Designing a nanobody against a bacterial DNA-binding protein

A glycine is the most distinctive residue of this site. It is the first of two in a row, in a loop that follows a short helix, and with no side chain it leaves its backbone open to an approaching partner. Around it lie leucines, prolines and arginines. The target is a bacterial DNA-binding protein, possibly just one domain of it, and the binder is a nanobody of 122 residues. All structures and binding outcomes here are computational estimates, and none has been measured.

The target sequence is MSIPESVFTRLSAELPPVVARAAVPRLLGGLISAGTLANEDSAGTGPAGRFYLGKKAAYEREALVAWLRDRLSASKKAKPGRREAA

The starting nanobody is QVQLAESGGGLVQAGGSLRLSCAASGRADEIYGEGWFRQAPGKERDFVAGIFIEIRLTYYADSVKGRFTITRDNYKNTLYLQMDSLKPEDTAVYYCKGSRSSDNDDDGADVWGQGTLVTVSS

Modelled complex:
Amino acid sequence: MSIPESVFTRLSAELPPVVARAAVPRLLGGLISAGTLANEDSAGTGPAGRFYLGKKAAYEREALVAWLRDRLSASKKAKPGRREAA
Amino acid sequence: QVQLAESGGGLVQAGGSLRLSCAASGRADEIYGEGWFRQAPGKERDFVAGIFIEIRLTYYADSVKGRFTITRDNYKNTLYLQMDSLKPEDTAVYYCKGSRSSDNDDDGADVWGQGTLVTVSS
Repeated sequence: MSIPESVFTRLSAELPPVVARAAVPRLLGGLISAGTLANEDSAGTGPAGRFYLGKKAAYEREALVAWLRDRLSASKKAKPGRREAA
Repeated sequence: QVQLAESGGGLVQAGGSLRLSCAASGRADEIYGEGWFRQAPGKERDFVAGIFIEIRLTYYADSVKGRFTITRDNYKNTLYLQMDSLKPEDTAVYYCKGSRSSDNDDDGADVWGQGTLVTVSS
């Protein structure tokens, strides 16, 4: 299943300007867990410009949506598996 | 636990209309997204329509846009699919899906109903 591009445009319009990591599952319809974001941030592959409100991780809306667009596009196809030498 | 129960399927002539319902019970307040999928005989399960519940954003597969309308009664925790201008190609088992978090959250992420058959005759 692919998410229509218009969904990302509407998310950019409808999400709060700053989104706490803990609120992401609720606001994004369960597509992304807070745990996934924590793991991605730890691996350096999370939304750009993550910052903190006290001890709570947060994202600017535009960065979160851009990250989501890239993640959902990339999850459709990994690179072909490594060739096994015969 | 969350349970989803579809109803409203049946036999309808081409050009006709049906309304499907999906009642969520149990811990339904933990569902953040919902959708309708369908599976025609011999085919894979295809996306039909979805909703992000909190922000009330709806979206549709191109094949049904303009003919189908997804709505939700948040008070009753019931998802609806109004299907108008039905075509024989819409014949399928229709499934309701509820999502609580990302795909990586195995046990609590997605719940599916048992399906309801829609047959559209010419």

Numbering runs sequentially along each chain, with no antibody scheme. The glycine in question is the target's Gly29, and its backbone hydrogen bonds to that of Gly33 in the binder's CDR1 loop. Next door, the binder's Tyr32 lies over the target's Pro25, Arg26, Gly29 and Gly30. CDR2 supplies Phe52, Leu57 and Tyr59 to a largely hydrophobic surface, along with a salt bridge from Glu54 to the target's Arg26. In CDR3, Ser99 rests against the target's Gly30.

Every change is made in the binder. Each design is built from, and compared with, the best so far, called the working design. At first this is the starting nanobody.

The Y59M variant looks, in the prediction, like a worse binder than the working design. Tyr59 in CDR2 covers the target's Ile3, Pro4 and Val7, whereas methionine reaches only Val7. The binder shifts, its Asp106 meets the target's Thr36, and its Thr58 backbone loses a hydrogen bond to the target's Arg10. A broad ring probably spans this hydrophobic patch better than a thin, flexible chain. Tyr59 stays.

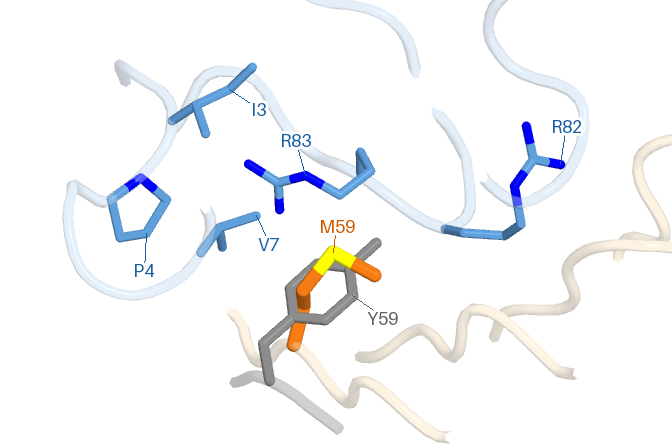
Y59M near the target's Ile3, Pro4 and Val7, with the old side chain gray, the new one orange and target residues blue. These views use one predicted model apiece and draw its polar contacts as dashes; the text follows the consensus of the predictions, so the two can differ.

Versus the working design, E54Q/L57I/D103E is predicted to bind worse. Gln54 still lies against the target's Arg26 but has no charge for the salt bridge. Ile57 keeps the target's Arg10 and Leu11 and trades Val7 for Glu14. In CDR3, Glu103 gains a backbone hydrogen bond to the target's Gly35, while the binder's Thr58 loses its bond. The missing salt bridge is a plausible cause, though three simultaneous changes leave that uncertain. None is kept.

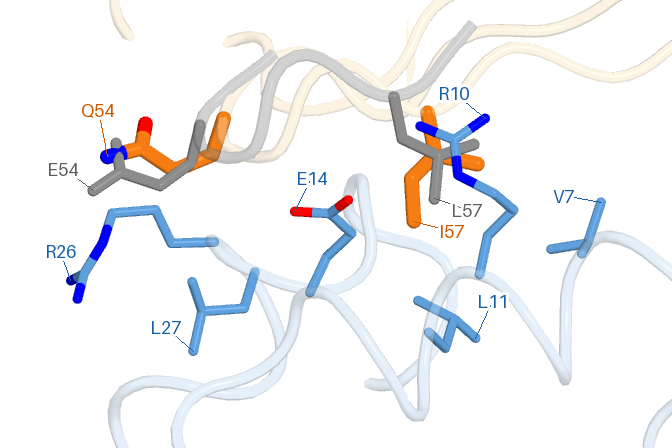
L57I and E54Q beside the target's Val7, Arg10, Leu11, Glu14 and Arg26.

Given F52N/L57Y/Y59G, the model expects greatly diminished binding. It cannot place the variant reliably, so only the old contacts can guide us. Phe52 sits among the target's Leu11, Leu28, Gly29 and Leu31, an oily setting for a polar asparagine. Tyrosine adds bulk where Leu57 meets the target's Val7, Arg10 and Leu11, and glycine removes the ring at 59. Any of these could be responsible, and the set is dropped.

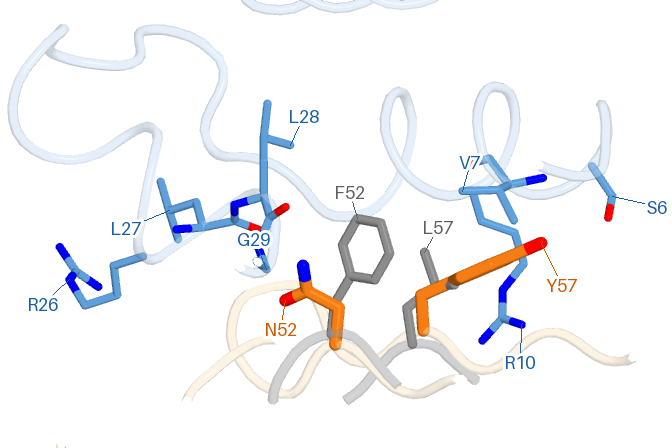
F52N and L57Y laid onto the earlier pose, near the target's Val7, Arg10, Leu28 and Gly29.

For I55Y, predicted affinity falls far below that of the working design. Ile55 in CDR2 only grazes the target's Leu11, Glu14 and Leu27, and with tyrosine there no dependable complex emerges. Light contact need not mean spare room: a long, rigid ring with a polar tip may simply not fit. Ile55 remains.

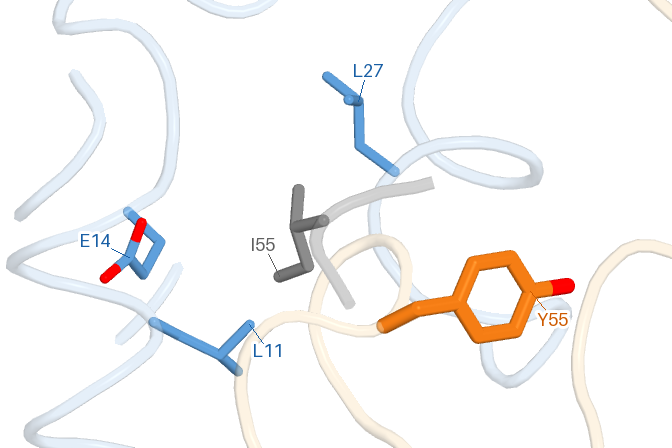
I55Y laid onto the earlier pose, facing the target's Leu11, Glu14 and Leu27.

The E54I/S99L variant comes out as a weaker predicted binder. Ile54 touches the target's Arg26 without pairing with its charge. Leu99 extends the serine's contact with the target's Gly30 to Gly29 and Leu31, but the binder's Tyr32 loses the target's Pro25. As with glutamine at 54, a design lacking the salt bridge does worse, although again the change is not tested alone. Both are set aside.

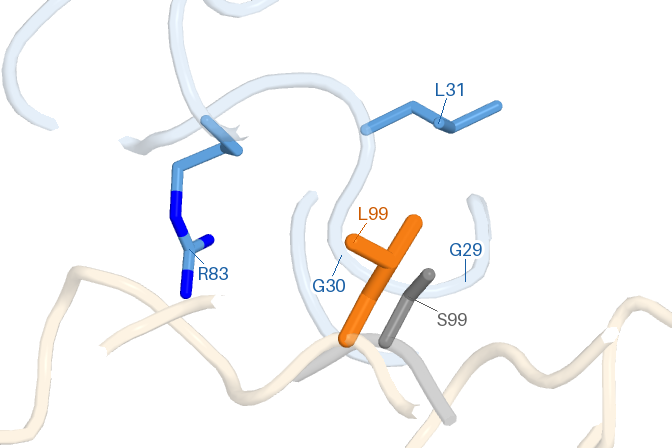
S99L against the target's Gly29, Gly30 and Leu31.

Against the working design, S102Y is expected to bind less well. Ser102 in CDR3 brushes the target's Ser33, and the tyrosine finds no lasting contact. So small a loss does not readily explain the result. The serine stays.

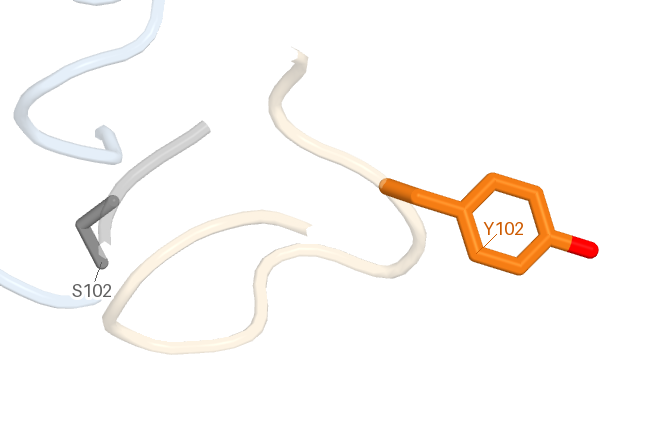
S102Y, with the old binder laid onto the new pose and no target residue near enough to draw.

With E54Q/L57Y, the model expects much poorer binding and settles on no trustworthy arrangement. The changes remove the salt bridge to the target's Arg26 and put a ring where Leu57 meets the target's Val7, Arg10 and Leu11. Gln54 did less harm in the company of Ile57 and Glu103, so suspicion falls on a tyrosine too bulky for this helix face. Neither is kept.

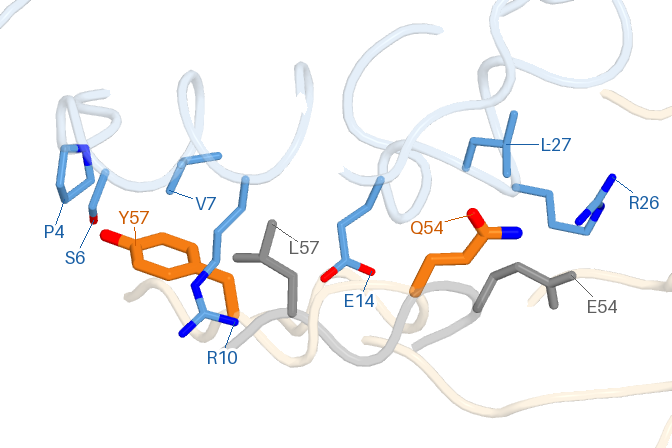
L57Y and E54Q near the target's Val7, Arg10, Glu14 and Arg26.

For E34M/R100Y/S102T, predicted affinity is diminished. Met34 in CDR1 skims the target's terminal Ala86, where the glutamate had no steady partner. In CDR3, Tyr100 gives up the arginine's faint contact with the target's Gly30, and Thr102 stays as lightly on the target's Ser33 as serine did. The binder's Leu57 also loses the target's Val7. These small differences point to no single cause, and the working design stands.

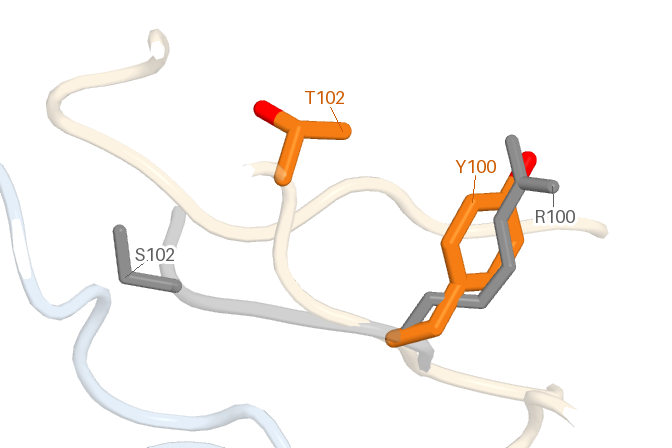
S102T and R100Y, with the old binder laid onto the new pose and no target residue near enough to draw.

The S101A/S102N variant looks neither better nor worse in the prediction. Both CDR3 serines lightly touch the target's Ser33. Afterwards the pose shifts, Ala101 grazes the target's Pro25 and Asn102 still brushes Ser33. One marginal contact seems as good as another here, and without a gain the changes are not adopted.

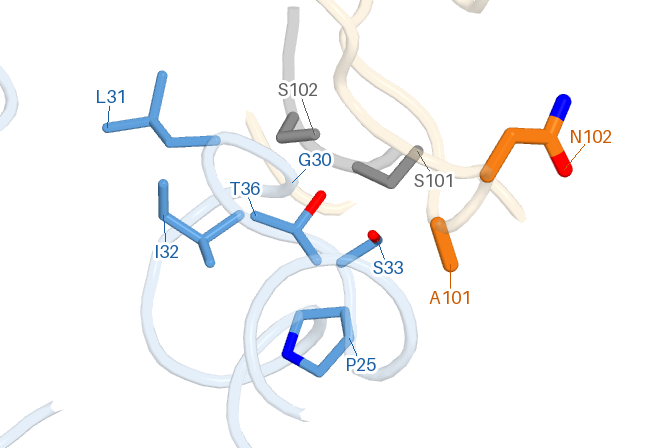
S101A and S102N near the target's Pro25 and Ser33.

Versus the working design, N104Q is predicted to bind about equally well. Neither amide at this CDR3 position holds a contact with the target, so an extra methylene presumably matters little. Asn104 stays.

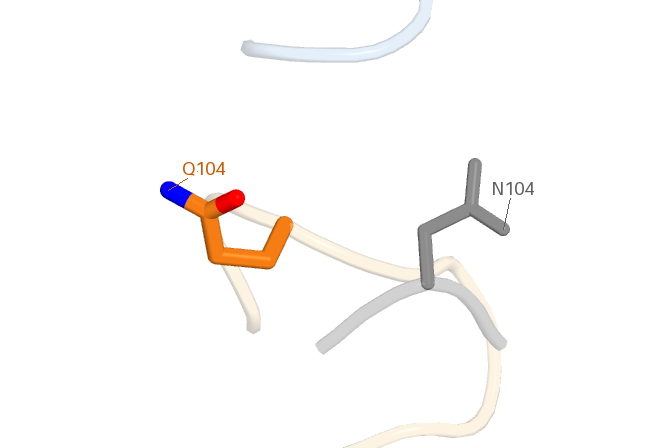
N104Q, with the old binder laid onto the new pose and no target residue near enough to draw.

Given F52L/L57I/G108I, the model expects improved binding. Leu52 keeps the target's Leu28 and Leu31 but lets go of Leu11 and Gly29. Ile57 holds the target's Arg10 and Leu11 and releases Val7. In CDR3, where Gly108 had no steady contact, isoleucine now lies against the target's Gly30 and Ser33.

The binder also moves. Its Ile55 settles against the target's Leu27 and its Asp106 forms a backbone hydrogen bond with the target's Gly35, while the bonds from its Gly33 and Thr58 disappear. New nonpolar contact may outweigh those losses, but the credit belongs to the set. All three changes enter the working design.

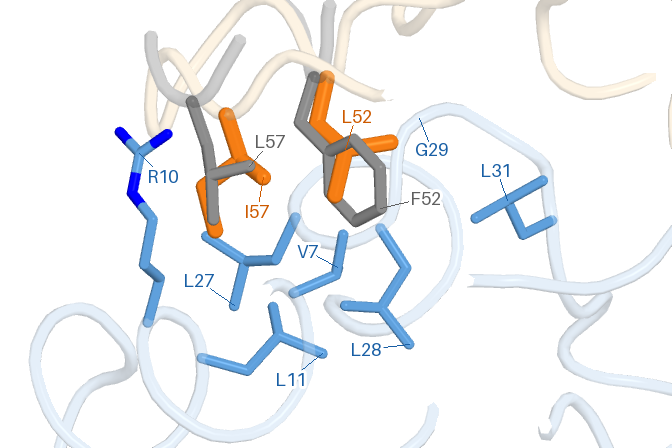
F52L and L57I among the target's Arg10, Leu11, Leu28 and Leu31.

For Y59M/I108N, predicted affinity drops steeply, and the variant has no reliable placement. It gives up the ring over the target's Ile3, Pro4 and Val7 and puts a polar amide where isoleucine met the target's Gly30 and Ser33. Methionine at 59 was already unfavorable alone, and weakening a second, separate contact probably compounds the damage. Both are discarded.

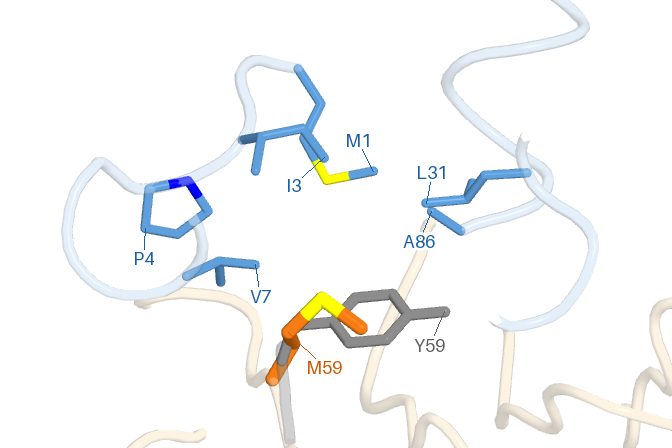
Y59M near the target's Met1, Ile3, Pro4 and Val7.

The I55Y variant of this working design looks like a far worse binder in the prediction. Ile55 now rests on the target's Leu27, yet tyrosine again leaves the model without a credible complex. The altered neighbors at 52 and 57 apparently make no room for the ring. Isoleucine stays.

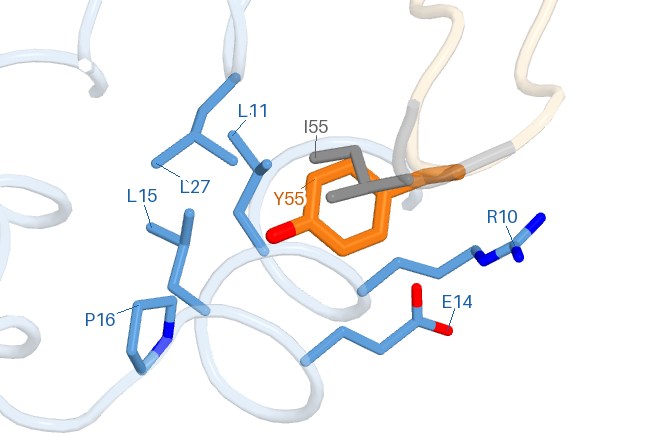
I55Y beside the target's Leu11, Glu14, Leu15 and Leu27.

Versus the working design, E30R/R56G is predicted to bind better. Position 30 in CDR1 has no steady target contact before or after, and Gly56 in CDR2 gives up the arginine's slight touch on the target's Arg10. The gains lie elsewhere: the binder's Gly33 recovers its backbone bond to the target's Gly29, Leu52 reaches that same glycine, and Asp105 meets the target's Pro25.

Removing a positive charge near the target's Arg10 may ease repulsion, or glycine may let CDR2 turn more comfortably. Both ideas are inferences, and the effect of Arg30 cannot be separated out. The pair is carried forward.

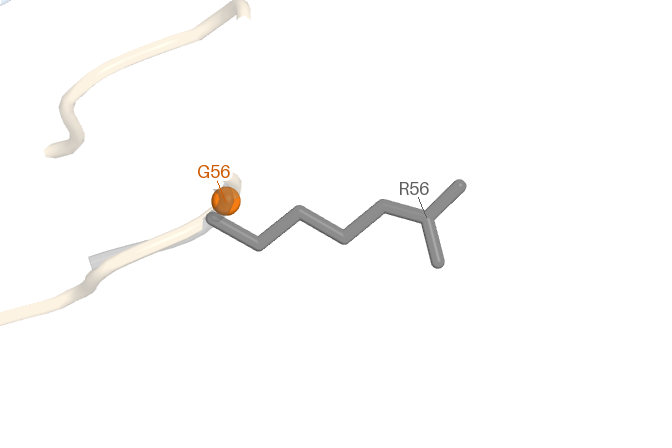
R56G, with no target residue near enough to draw.

Given I55Y/D107L, the model expects far weaker binding and cannot position the binder with confidence. In the current working design, Ile55 lightly touches the target's Leu11, Glu14, Leu15 and Leu27, and Asp107 in CDR3 brushes the target's Ser33. Tyrosine at 55 has had this effect alone, so we learn little about Leu107. Neither is kept.

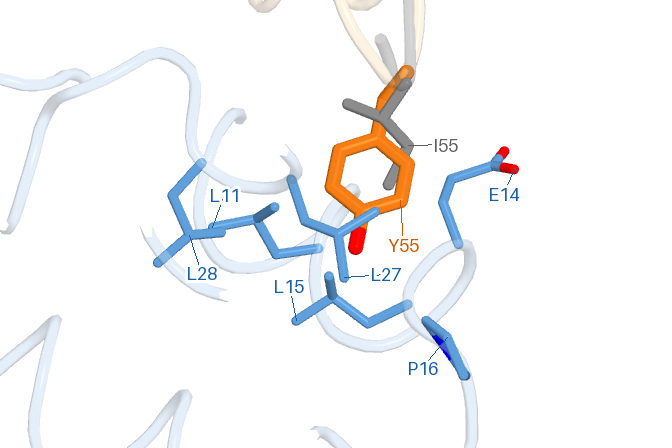
I55Y laid onto the earlier pose, near the target's Leu11, Glu14, Leu15 and Leu27.

For L52I/I57E/Y59D, predicted affinity is sharply reduced, with no convincing complex to inspect. Isoleucine moves the branch point of the side chain that meets the target's Leu28, Gly29 and Leu31. Acids replace Ile57, against the target's Arg10 and Leu11, and Tyr59, over its Ile3, Pro4 and Val7. Although an arginine is close, burying two charges on this mostly nonpolar surface is likely to be costly. The set is dropped.

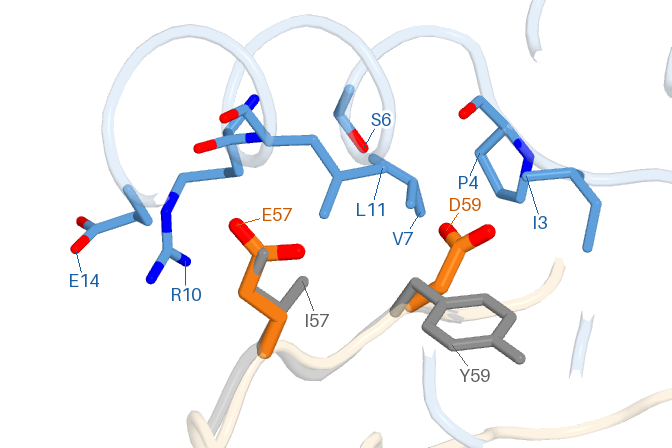
Y59D and I57E laid onto the earlier pose, near the target's Ile3, Pro4, Val7, Arg10 and Leu11.

The I108A variant looks like a much worse binder in the prediction, and its placement becomes uncertain. Ile108 reaches the target's Gly30 and Ser33, which a lone methyl group probably cannot do. This single change shows that the working design depends on the isoleucine, and it suggests that G108I contributed to the earlier gain. Ile108 stays.

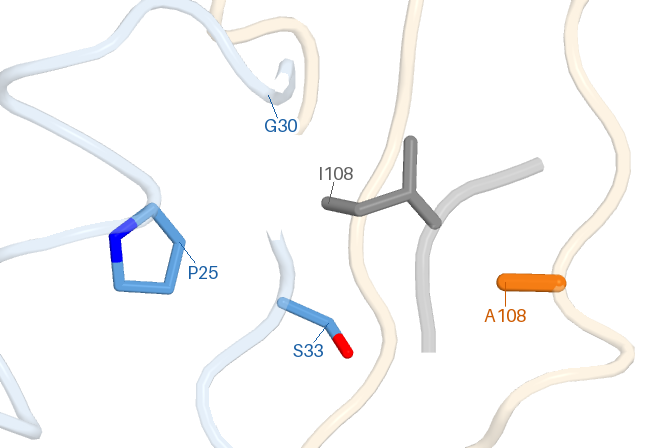
I108A laid onto the earlier pose, near the target's Pro25, Gly30 and Ser33.

Versus the working design, I55L is predicted to bind better. Where isoleucine only skims the target's Leu11, Glu14, Leu15 and Leu27, leucine makes firm contact with Leu27. The two side chains have the same atoms, but leucine branches one carbon farther out, which may give it the needed reach without the bulk of tyrosine. The change is kept.

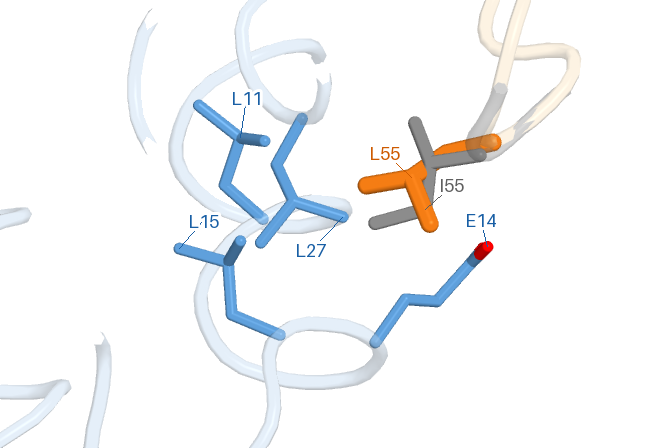
I55L among the target's Leu11, Glu14, Leu15 and Leu27.

The best design overall therefore carries E30R/F52L/I55L/R56G/L57I/G108I. It is predicted to bind far better than the starting nanobody, and its interface is modelled with confidence.

Its sequence is QVQLAESGGGLVQAGGSLRLSCAASGRADRIYGEGWFRQAPGKERDFVAGILIELGITYYADSVKGRFTITRDNYKNTLYLQMDSLKPEDTAVYYCKGSRSSDNDDDIADVWGQGTLVTVSS

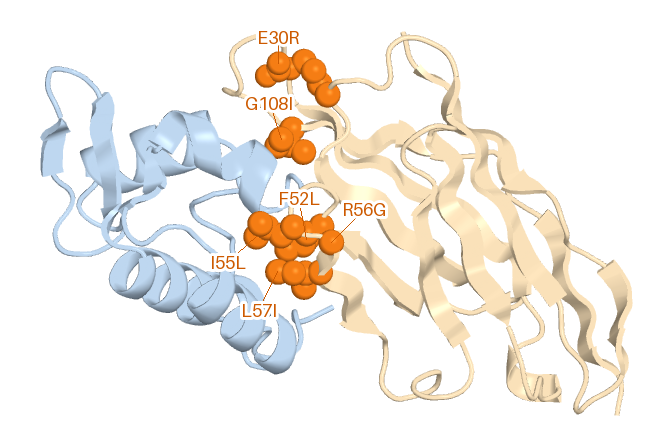
The final complex, with the target pale blue, the binder pale orange and side chains that differ from the start as orange spheres.

What does this target want from a binder? The predictions favor a hydrophobic CDR2 with medium-sized aliphatic side chains: Leu52 against the target's Leu28, Gly29 and Leu31, Leu55 against its Leu27, and Ile57 against its Arg10 and Leu11. They favor the ring of Tyr59 over the target's Ile3, Pro4 and Val7, and a substantial nonpolar side chain, Ile108, at its Gly30 and Ser33. The evidence is most direct for 55, 59 and 108, each of which was changed alone. An acid at 54, paired with the target's Arg26, also appears preferred, and the best design has Gly56 and Arg30, whose benefit is seen only jointly.

Around this core, the binder's Tyr32 covers the target's Pro25, Arg26 and Gly29, its Gly33 bonds to the Gly29 backbone, its Ser99 meets Gly30, and its framework Phe47 meets Met1. The binder's Asp105 touches the target's Pro25 and shares a backbone hydrogen bond with Ala34, while the backbone of Asp106 bonds to the target's Ser33.

The predictions disfavor tyrosine at binder position 55 most consistently, along with alanine at 108 and methionine at 59. From combined changes, they also caution against tyrosine at 57, a neutral residue at 54, and polar or charged residues at 52, 57, 59 and 108. At the fringe of CDR3, modest swaps at 101, 102 and 104 bring no predicted gain, and tyrosine at 102 brings a predicted loss.